# Designing a nanobody against a mixed greasy and charged site on a DUF4440 protein

The target is a DUF4440 domain-containing protein from Demequina, and the site considered here sets a mixed chemical problem. Greasy and aromatic side chains sit beside acids, arginines and polar loops. A binder must cover the greasy parts without burying unpaired charge, and must satisfy polar groups that would otherwise lose their contact with water.

Target sequence: MDELTLQALEESMWRPETRFDRAYMEAILAPGFLEIGQSGRVWSREDSVGLAPVAIDVHLPLGRLEVVELAPDVAQVRYTSTPEHGSRGAALRSSIWVRTDRWRLQFHQATPTAT

The binder is a nanobody, a single antibody domain that usually makes most of its contacts through three loops, CDR1, CDR2 and CDR3. Residues are numbered sequentially along each chain, not by an antibody scheme.

Starting binder sequence: EVQLVESGGGLVQPGGSLRLSCAASDYISSIYNMGWYRQAPGKGREFVAAITRNGVTSYADSVKGRFTISRDNSKNTVYLQMNSLRAEDTAVYYCAAYEVYNALPPYWGQGTQVTVSS

A model of the two together, with the target as the first chain:
Amino acid sequence: MDELTLQALEESMWRPETRFDRAYMEAILAPGFLEIGQSGRVWSREDSVGLAPVAIDVHLPLGRLEVVELAPDVAQVRYTSTPEHGSRGAALRSSIWVRTDRWRLQFHQATPTAT
Amino acid sequence: EVQLVESGGGLVQPGGSLRLSCAASDYISSIYNMGWYRQAPGKGREFVAAITRNGVTSYADSVKGRFTISRDNSKNTVYLQMNSLRAEDTAVYYCAAYEVYNALPPYWGQGTQVTVSS
């Protein structure tokens, strides 16, 4: 399993030049992609690919990621996202990446930290 | 439930100024980033400005230098100061609350009309 590849893919979801590129997002999100946000709200794939540019306030590189092979073509990536500015908005995060012809993001979930 | 209420719209001459306000529930100030979008007749909703919970701002190119977004977390309110208004700024302005991993803001206000006309 290539942990550097998965870290770069996860970080691309936080970089404006890839996150707000519709063609990029259409390629990287699995057909059934779904996310659960910090609010507890569930977001569909279409919600994610249509994002208009907004400010992203997260420290990059993400720092330590745990990459766990759940199955030969299924990986879980776990980390804490930390704001670049201020102290609010840190969250524990888990992503499931699935490889078919390429790695695609199947699932993302955020849990706010206790602060 | 997140609730967003916009105010401050109205009729203004070209070159004029308006300040929009968006009052939000207390829950919103600790979780969400905030933004303003606008929709002109016959067009889709377009991004205007956003501010993160920690104060980082972003603007559409068409409004940079003329519009300023700010927030007062003690009042759970977001503002859009609009200066040097032009006829093409005429639209319904919507306040929105969003998260970064999301494609679209999850919550919308009802909108406030801004009309720039001689």
């Amino acid at each position: 399993m290539d942990e550097l590849t998965l870290q770069a893919l996860e970080e691309s979801m936080w970089r404006p030049e890839t996150r707000f590129d519709r063609a990029y997002m259409e390629a990287i999100l699995a057909p059934g992609f779904l996310e659960i946000g910090q609010s507890g709200r569930v977001w569909s794939r279409e919600d994610s690919v249509g994002l208009a540019p907004v400010a992203i306030d997260v420290h990059l590189p993400l720092g330590r990621l745990e990459v766990v092979e759940l199955a030969p073509d299924v990986a879980q990536v776990r980390y804490t996202s930390t704001p670049e500015h201020g102290s609010r908005g840190a969250a524990l995060r888990s992503s499931i990446w699935v490889r078919t012809d390429r790695w695609r993001l199947q699932f993302h979930q955020a849990t706010p930290t206790a602060t | 439930e997140v609730q967003l209420v916009e105010s401050g719209g109205g009729l203004v001459q070209p070159g004029g100024s308006l300040r929009l306000s968006c009052a939000a529930s207390d829950y919103i100030s600790s979780i969400y980033n905030m933004g303003w979008y606008r929709q002109a007749p016959g067009k889709g909703r377009e991004f205007v400005a956003a501010i993160t919970r920690n104060g980082v701002t972003s603007y559409a190119d068409s409004v940079k230098g003329r519009f300023t977004i700010s927030r007062d977390n003690s009042k759970n309110t977001v503002y859009l100061q609009m200066n040097s208004l032009r006829a093409e700024d005429t639209a319904v302005y919507y306040c929105a609350a969003y998260e970064v991993y999301n494609a679209l803001p999850p919550y919308w206000g009802q909108g406030t009309q801004v009309t720039v006309s001689s």

On the target, Met13 and Trp14 lie in a helix, with Glu35, Trp43, Leu105 and His108 on neighbouring strands. Glu46 and Asp47 add negative charge, and loops carrying Gln38, Ser39, Val54, Asp57, His85 and Arg88 complete the site. The starting binder had no reliably modelled placement here. Structures and outcomes alike come from computation, not from experiment, so every effect on binding described below is a prediction.

Each design was compared with the baseline, meaning the best design up to that point.

## Y27K

Y27K exchanged an aromatic CDR1 residue for a positively charged one in the starting binder. The edit was predicted to be harmless, ranking about level, and the baseline stayed as it was. Neither Tyr27 nor Lys27 had a dependable modelled position, so there were no contacts to explain the result.

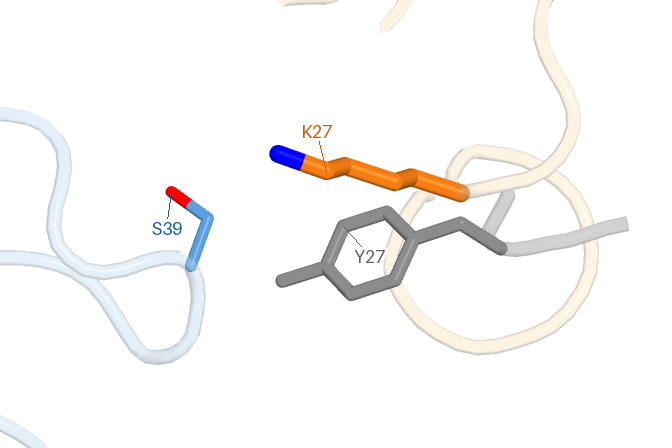
Close-up of Y27K, with the old side chain in gray, the new one in orange and the target's Ser39 in blue. Each close-up shows one of several predicted models, with close polar atoms joined by dashes; the text goes by what most predictions agree on, which may be fewer bonds.

## V100D + Y101F

This design changed two neighbours in CDR3: valine to aspartate at 100, and tyrosine to phenylalanine at 101. Together the edits were predicted to be helpful; the design ranked higher and became the new baseline. Asp100 now packed against the target's Trp14. Phe101 lay among the target's Met13, Trp14, Glu35, Leu105 and His108, while its backbone hydrogen-bonded to Arg19. An aromatic ring plausibly suits this largely greasy pocket, but the pair does not show which edit mattered.

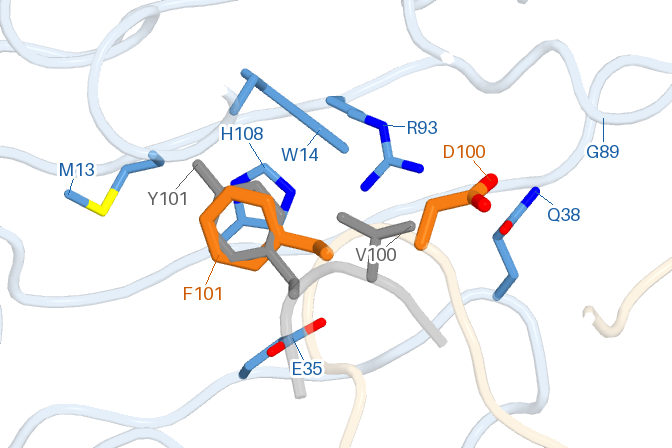
Close-up of V100D and Y101F near the target's Met13, Trp14, Glu35 and His108.

## N54W + D100I

Here a large aromatic replaced Asn54 in CDR2, and isoleucine replaced Asp100 in CDR3. The combination was predicted to be severely harmful, and the baseline was kept. In that baseline, the side chain of Asn54 hydrogen-bonded to the target's Asp57 and to the backbone of His85, Ser87 and Arg88. Asp100 packed on Trp14. The new design had no reliable pose in which to look for replacements. Tryptophan cannot reproduce asparagine's set of hydrogen bonds, which may be part of the cause, but the two edits were not separated here.

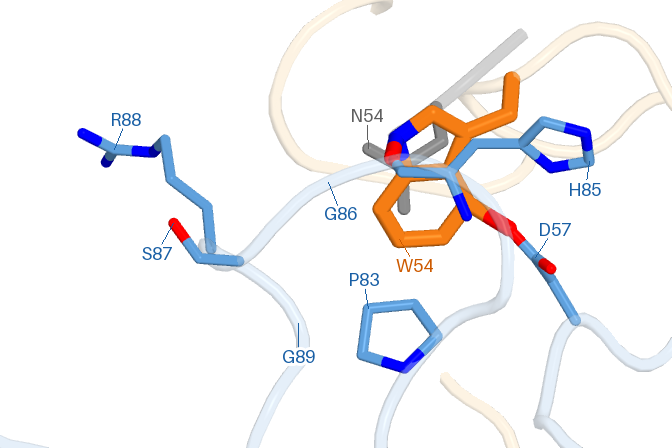
Close-up of N54W near the target's Asp57, His85, Ser87 and Arg88.

## D100V

D100V put valine, the starting residue, back at position 100 while leaving Phe101 in place. It was predicted to be harmful, ranking lower, so Asp100 stayed. The aspartate's packing on the target's Trp14 could no longer be read with confidence. Because this edit stood alone, it ties part of the earlier gain to Asp100. A polar side chain may simply suit this position better than a greasy one.

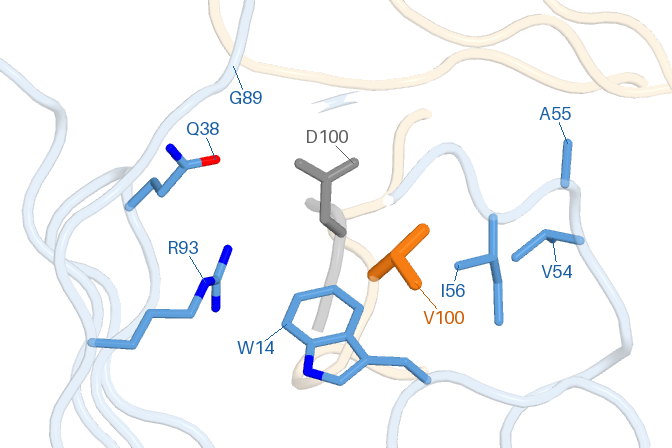
Close-up of D100V near the target's Trp14, Val54, Ala55 and Ile56.

## D100W

At the same CDR3 position, D100W introduced a large aromatic side chain. This edit too was predicted to be harmful, and the baseline did not change. Trp100 kept the contact with the target's Trp14 and added Ile56, Asp57 and Val58. Around it, however, the binder's Asn102 exchanged a hydrogen bond to Ser48 for one to Trp43, and Leu104 lost its packing on Trp43. More contact at position 100 was therefore not enough, perhaps because the bulk disturbed its neighbours.

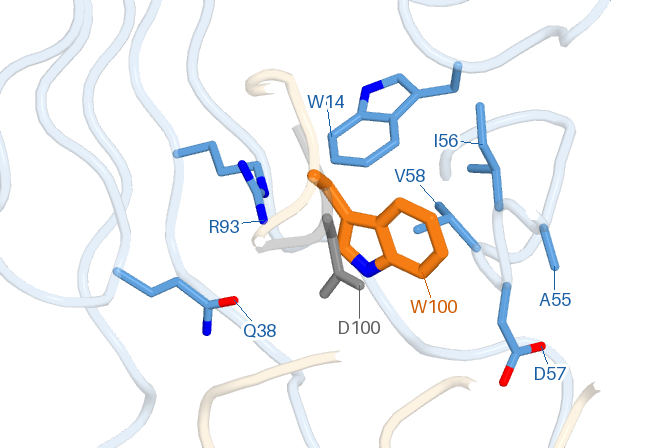
Close-up of D100W near the target's Trp14, Ile56, Asp57 and Val58.

## Y32F + L104R

This design removed a hydroxyl group from CDR1 through Y32F and placed a positive charge in CDR3 through L104R. The pair was predicted to be strongly helpful, ranking far higher, and both edits were carried forward. Phe32 still packed on the target's Ser39 but lost the hydrogen bond that Tyr32 had made there. Leu104 had packed on Trp43, Asp47 and Leu51. Arg104 kept the last two, and its side chain hydrogen-bonded to the backbone of Asp47 and Val49. Arginine's positive charge is a plausible match for this acidic patch, though the shared gain cannot be assigned to it alone.

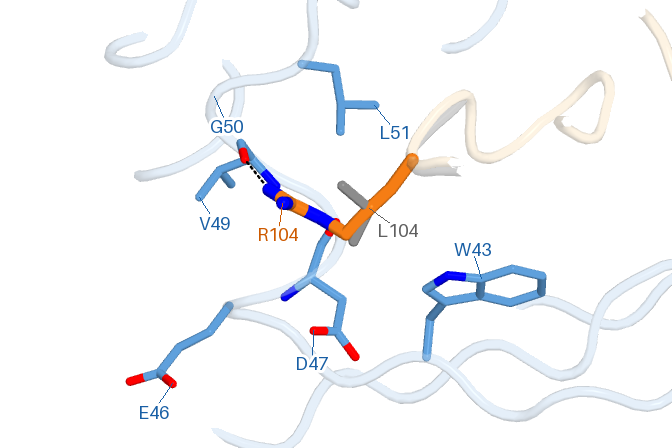
Close-up of L104R near the target's Trp43, Asp47, Val49 and Leu51.

## E99T + N102K

Two more CDR3 residues changed together: glutamate to threonine at 99, and asparagine to lysine at 102. The design was predicted to be severely harmful, and the baseline held. Glu99 had sat uncomfortably near the target's Glu35, a like charge, yet its side chain hydrogen-bonded to Ser39 and to the backbone of Gln38 and Ser39. Asn102 had hydrogen-bonded to Glu35 and Ser48 while packing on Trp43. Neither replacement had a dependable pose. Losing this polar network is a reasonable explanation, but the share of each edit is unknown.

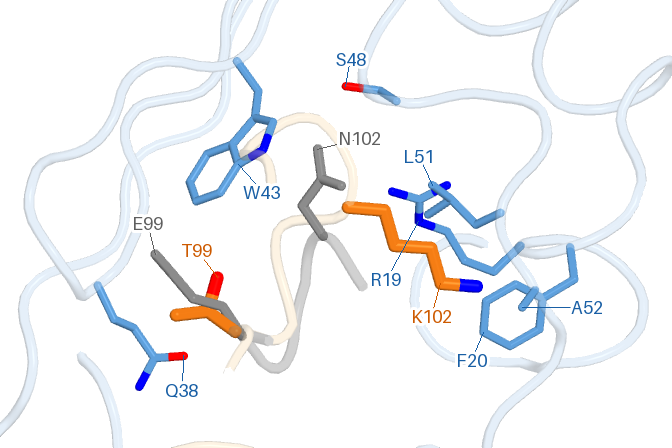
Close-up of E99T and N102K, with the variant laid onto the earlier design's pose, near the target's Gln38, Trp43 and Ser48.

## N54G + Y98N

N54G removed nearly the whole side chain at position 54 in CDR2, while Y98N replaced an aromatic residue in CDR3 with a small polar one. Together they were predicted to be severely harmful, so neither was kept. Asn54 had held its hydrogen bonds to the target's Asp57 and the nearby loop backbone, and Tyr98 had packed on Val54. No confident placement remained for either new residue. Glycine has no side chain with which to hydrogen-bond, a likely contributor, although Y98N may also have mattered.

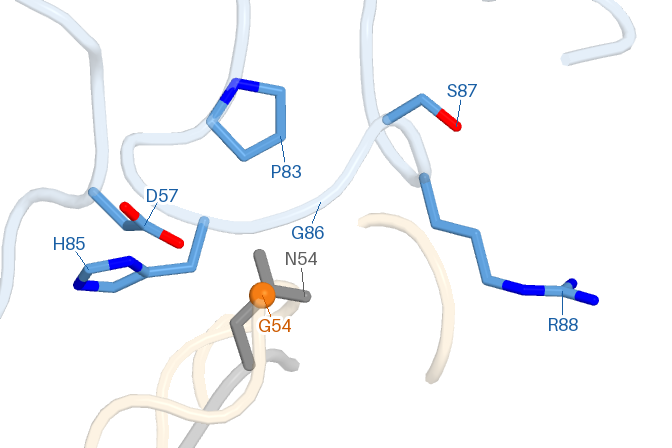
Close-up of N54G near the target's Asp57, His85, Ser87 and Arg88.

## F32R + V56T

This design put arginine in place of Phe32 in CDR1 and threonine in place of Val56 in CDR2. The outcome was predicted to be strongly harmful, leaving the baseline in place. Phe32 had packed on the target's Ser39, and Val56 on Asp57 and His85; the model gave no trustworthy position for either successor. Both edits made a greasy side chain more polar, which may have weakened packing, but the result does not tell them apart.

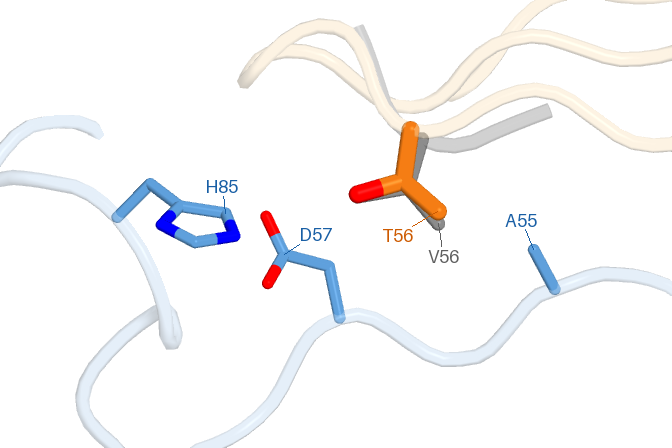
Close-up of V56T near the target's Ala55, Asp57 and His85.

## R53E + T57I

Both changes fell in CDR2: a charge reversal at 53 and a polar-to-greasy exchange at 57. The design was predicted to be severely harmful and was not carried forward. Glu53 still packed on the target's Arg88, whereas Ile57 lost the faint contact Thr57 had made with Ala55. Elsewhere, the binder's Phe47 no longer packed on Ala52, nor Ser58 on Val54. An acid facing Arg88 might have been expected to help, so the contacts do not fully explain so large a drop.

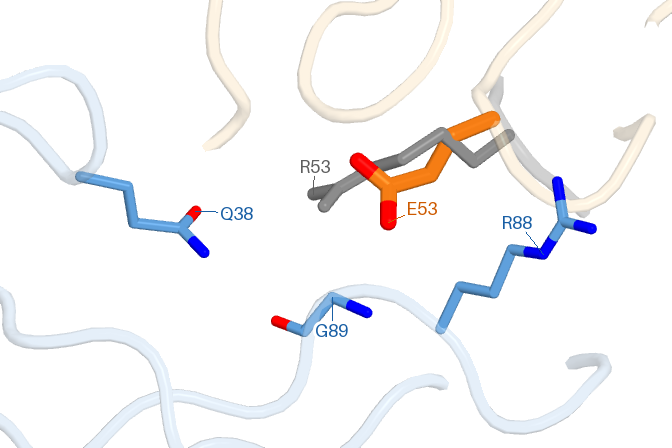
Close-up of R53E near the target's Gln38, Arg88 and Gly89.

## F101Y

F101Y restored the starting tyrosine at position 101 of CDR3, now beside Asp100 and Arg104. It was predicted to be harmless, ranking about level, and the baseline kept Phe101. Both residues packed on the target's Met13, Trp14, Glu35 and His108, and both made a backbone hydrogen bond to Arg19. The shared aromatic ring seems to matter more here than the extra hydroxyl.

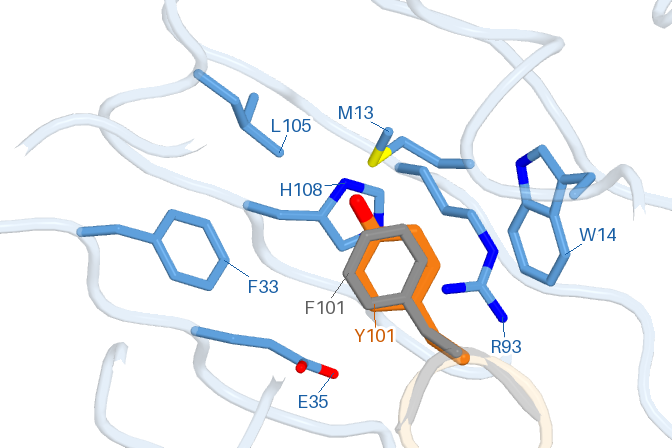
Close-up of F101Y near the target's Met13, Trp14, Glu35 and His108.

## N54L

N54L changed only position 54, exchanging asparagine for a greasy side chain of similar size. On its own the edit was predicted to be severely harmful, and Asn54 stayed. The asparagine's hydrogen bonds to the target's Asp57 and to the backbone of His85, Ser87 and Arg88 had no confident replacement. Leucine's side chain cannot hydrogen-bond, which probably accounts for much of the loss.

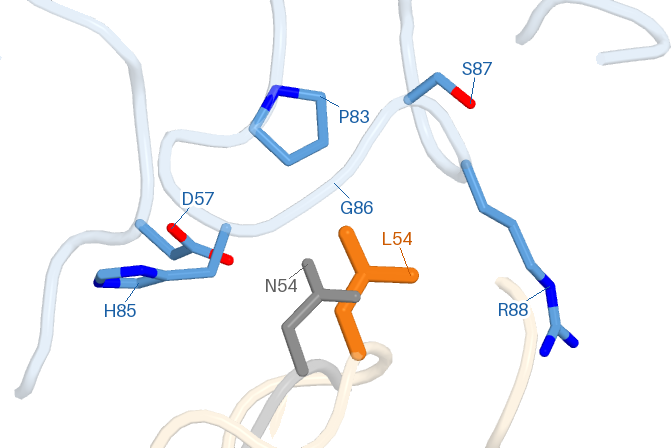
Close-up of N54L near the target's Asp57, His85, Ser87 and Arg88.

## R53S + F101Y

This design shortened Arg53 in CDR2 to serine and again placed tyrosine at 101 in CDR3. It was predicted to be severely harmful, so the baseline stood. The binder settled into a shifted pose. Tyr101 left Met13, Glu35 and His108, packing instead on residues including the target's Asp57, Val58 and Pro83, with new hydrogen bonds to Ser81, Asp57 and Gly89. Ser53 made only glancing contact around Arg88. Since F101Y alone had been harmless, the loss of arginine's longer side chain is the likelier cause, though the two edits could also have acted jointly.

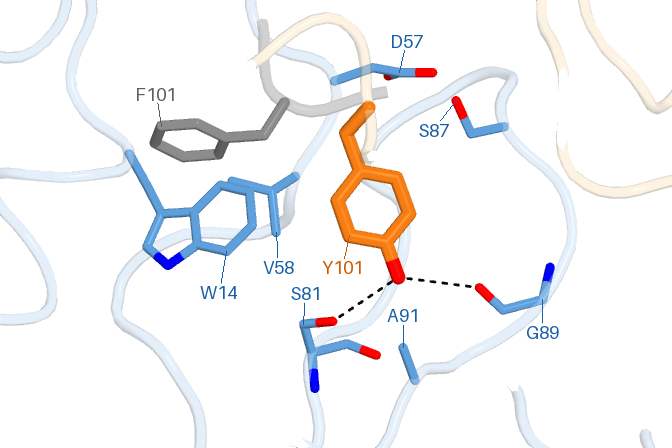
Close-up of F101Y, with the old binder laid onto the new pose, near the target's Trp14, Asp57, Ser81 and Gly89.

## I31R

I31R replaced a greasy CDR1 residue with a positively charged one. The edit was predicted to be helpful; the design ranked higher and became the new baseline. Ile31 had made no lasting contact with the target, whereas the backbone of Arg31 hydrogen-bonded to Gln38. Nearby, the binder's Phe32 gained packing on Gln38, Asp100 on Trp14 and Pro106 on Ser39, while Glu99 lost its hydrogen bond to Ser39. The new bond does not come from arginine's side chain, so the contacts do not directly explain why arginine ranked above isoleucine.

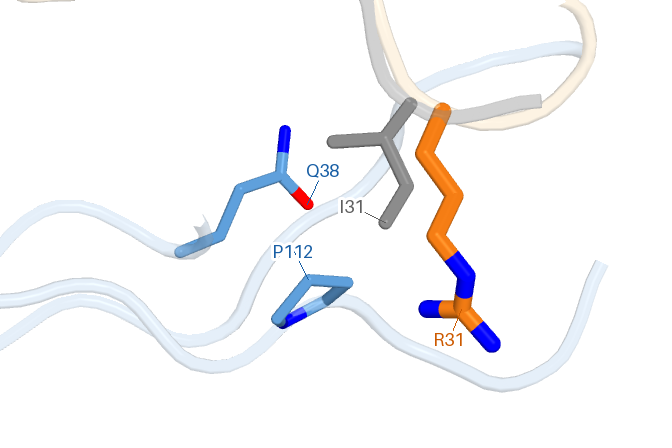
Close-up of I31R near the target's Gln38 and Pro112.

## T52L

T52L set a larger, greasy side chain in CDR2. It was predicted to be severely harmful, and Thr52 was retained. Leu52 kept the packing on the target's Asp57 and added Ala55. Meanwhile the binder's Asn54 lost its hydrogen bond to the backbone of His85 and its packing on Gly86, and Phe47 lost Ala52. The extra bulk may have disturbed these neighbours.

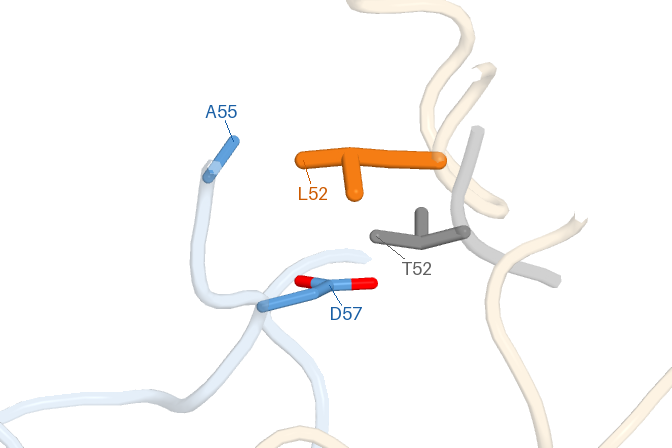
Close-up of T52L near the target's Ala55 and Asp57.

## P105V

P105V exchanged one greasy CDR3 residue for another, removing proline's rigid ring. It was predicted to be harmful, ranking lower, and Pro105 stayed. Pro105 had only grazed the target's Trp43, and Val105 did little more, touching Arg41 as well. Larger changes lay elsewhere. The binder's Asp26 gained a salt bridge with Arg88, and Arg31 gained contacts with Pro112 and Thr113, but Asn54 lost its hydrogen bond to Asp57 and Arg53 its packing on Arg88. A more flexible loop could have allowed these shifts, though that remains tentative.

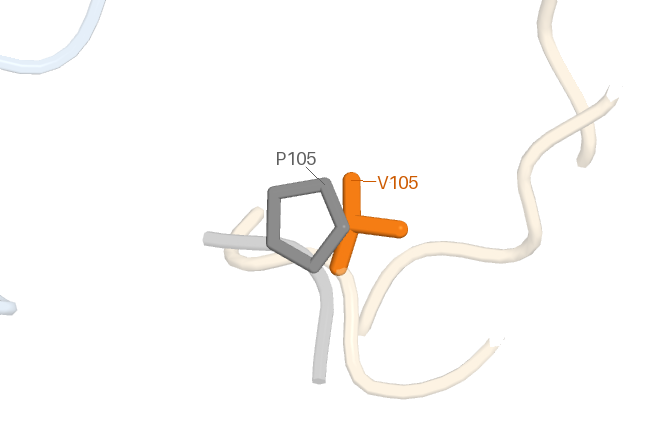
Close-up of P105V, with no target residue close enough to be drawn.

## S58A

S58A removed a single hydroxyl group from CDR2. The edit was predicted to be harmful, and the baseline retained Ser58. Both residues packed on the target's Val54, but only serine's side chain hydrogen-bonded to the backbone of Ala55. The binder's Tyr98 picked up a hydrogen bond to that same backbone, which evidently did not compensate in the prediction. Alanine's inability to hydrogen-bond through its side chain is the simplest explanation.

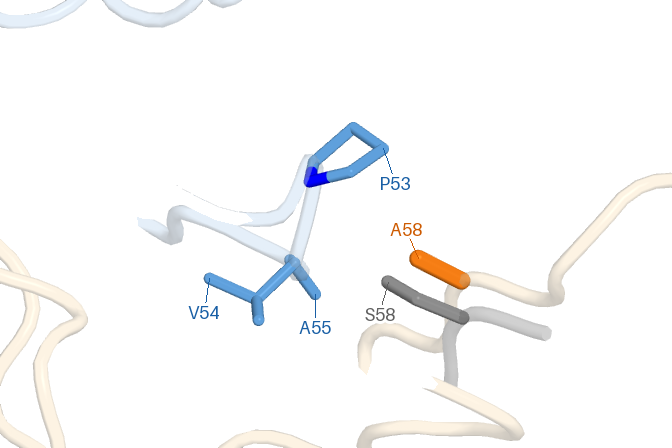
Close-up of S58A near the target's Pro53, Val54 and Ala55.

## R53I + Y107A

This design replaced Arg53 in CDR2 with isoleucine and trimmed Tyr107 in CDR3 to alanine. It was predicted to be severely harmful and was set aside. Ile53 still packed on the target's Arg88, but Ala107 lost tyrosine's packing on Ser39. The binder's Tyr27 moved in on Ser39, while Arg31 and Phe32 gave up their contacts with Gln38. Alanine's small size may explain the gap at Ser39, but the blame cannot be divided between the edits.

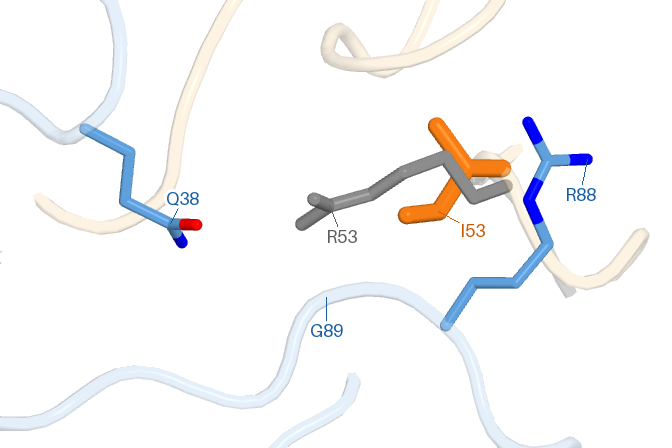
Close-up of R53I near the target's Gln38, Arg88 and Gly89.

## F101Y + R104W

Tyrosine returned at CDR3 position 101, this time with tryptophan replacing Arg104. The design was predicted to be severely harmful, and the baseline remained. Tyr101 kept phenylalanine's contacts and added Leu105. Trp104 still packed on the target's Trp43 and Leu51 but lost Asp47, including the side-chain hydrogen bond to its backbone. Because F101Y alone had been harmless in an earlier baseline, losing arginine's charge and hydrogen bonding is the more likely problem.

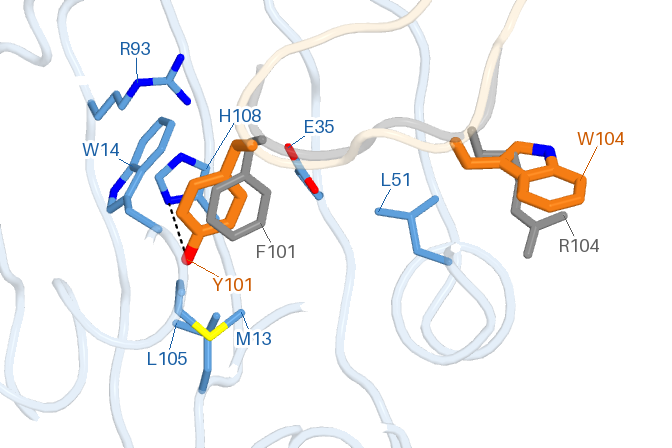
Close-up of F101Y and R104W near the target's Met13, Trp14, Leu51 and His108.

## The final design

The best design overall was the one that introduced I31R. It carries I31R, Y32F, V100D, Y101F and L104R, ranked far higher than the starting binder, and has a confidently modelled interface.

Final binder sequence: EVQLVESGGGLVQPGGSLRLSCAASDYISSRFNMGWYRQAPGKGREFVAAITRNGVTSYADSVKGRFTISRDNSKNTVYLQMNSLRAEDTAVYYCAAYEDFNARPPYWGQGTQVTVSS

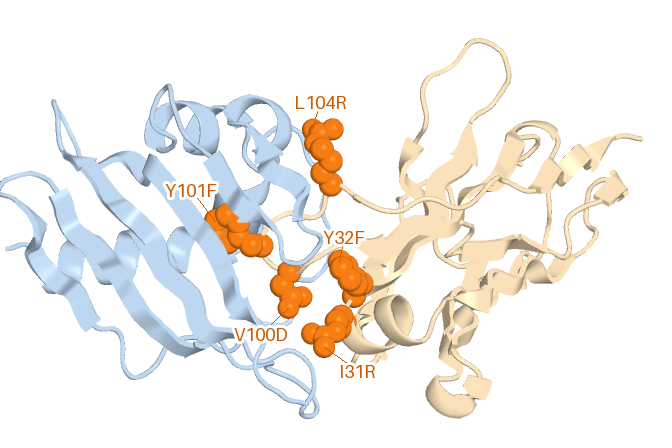
The whole final complex, with the target in pale blue, the binder in pale orange and the side chains that differ from the start as orange spheres.

## What this target wants from a binder

The predictions favor a polar anchor in CDR2. Asn54 has the clearest support: leucine alone was severely harmful, and designs with tryptophan or glycine there also fell far. The position needs a compact side chain that can hydrogen-bond to Asp57 and the loop from His85 to Arg88. Nearby, Ser58 should keep its hydroxyl group, and Thr52 should not be enlarged to leucine. Arg53 is best left alone, though its replacements were always tested in pairs.

In CDR3, position 101 needs an aromatic ring for the pocket around Met13, Trp14 and His108; phenylalanine and tyrosine served equally well when compared directly. Position 100 favors aspartate over valine or tryptophan, even though tryptophan made more contacts. Arginine at 104 suits the Asp47 patch, with the caution that both its arrival and its replacement came alongside other edits. Glu99 and Asn102 appear to form a useful polar network near Gln38, Ser39 and Ser48, but they were changed only together.

In CDR1, arginine at 31 is favored over isoleucine, while the case for Phe32 rests on paired edits. The main things to avoid are greasy replacements at hydrogen-bonding positions and added bulk that disturbs neighbouring contacts. A larger contact surface did not by itself predict a better design.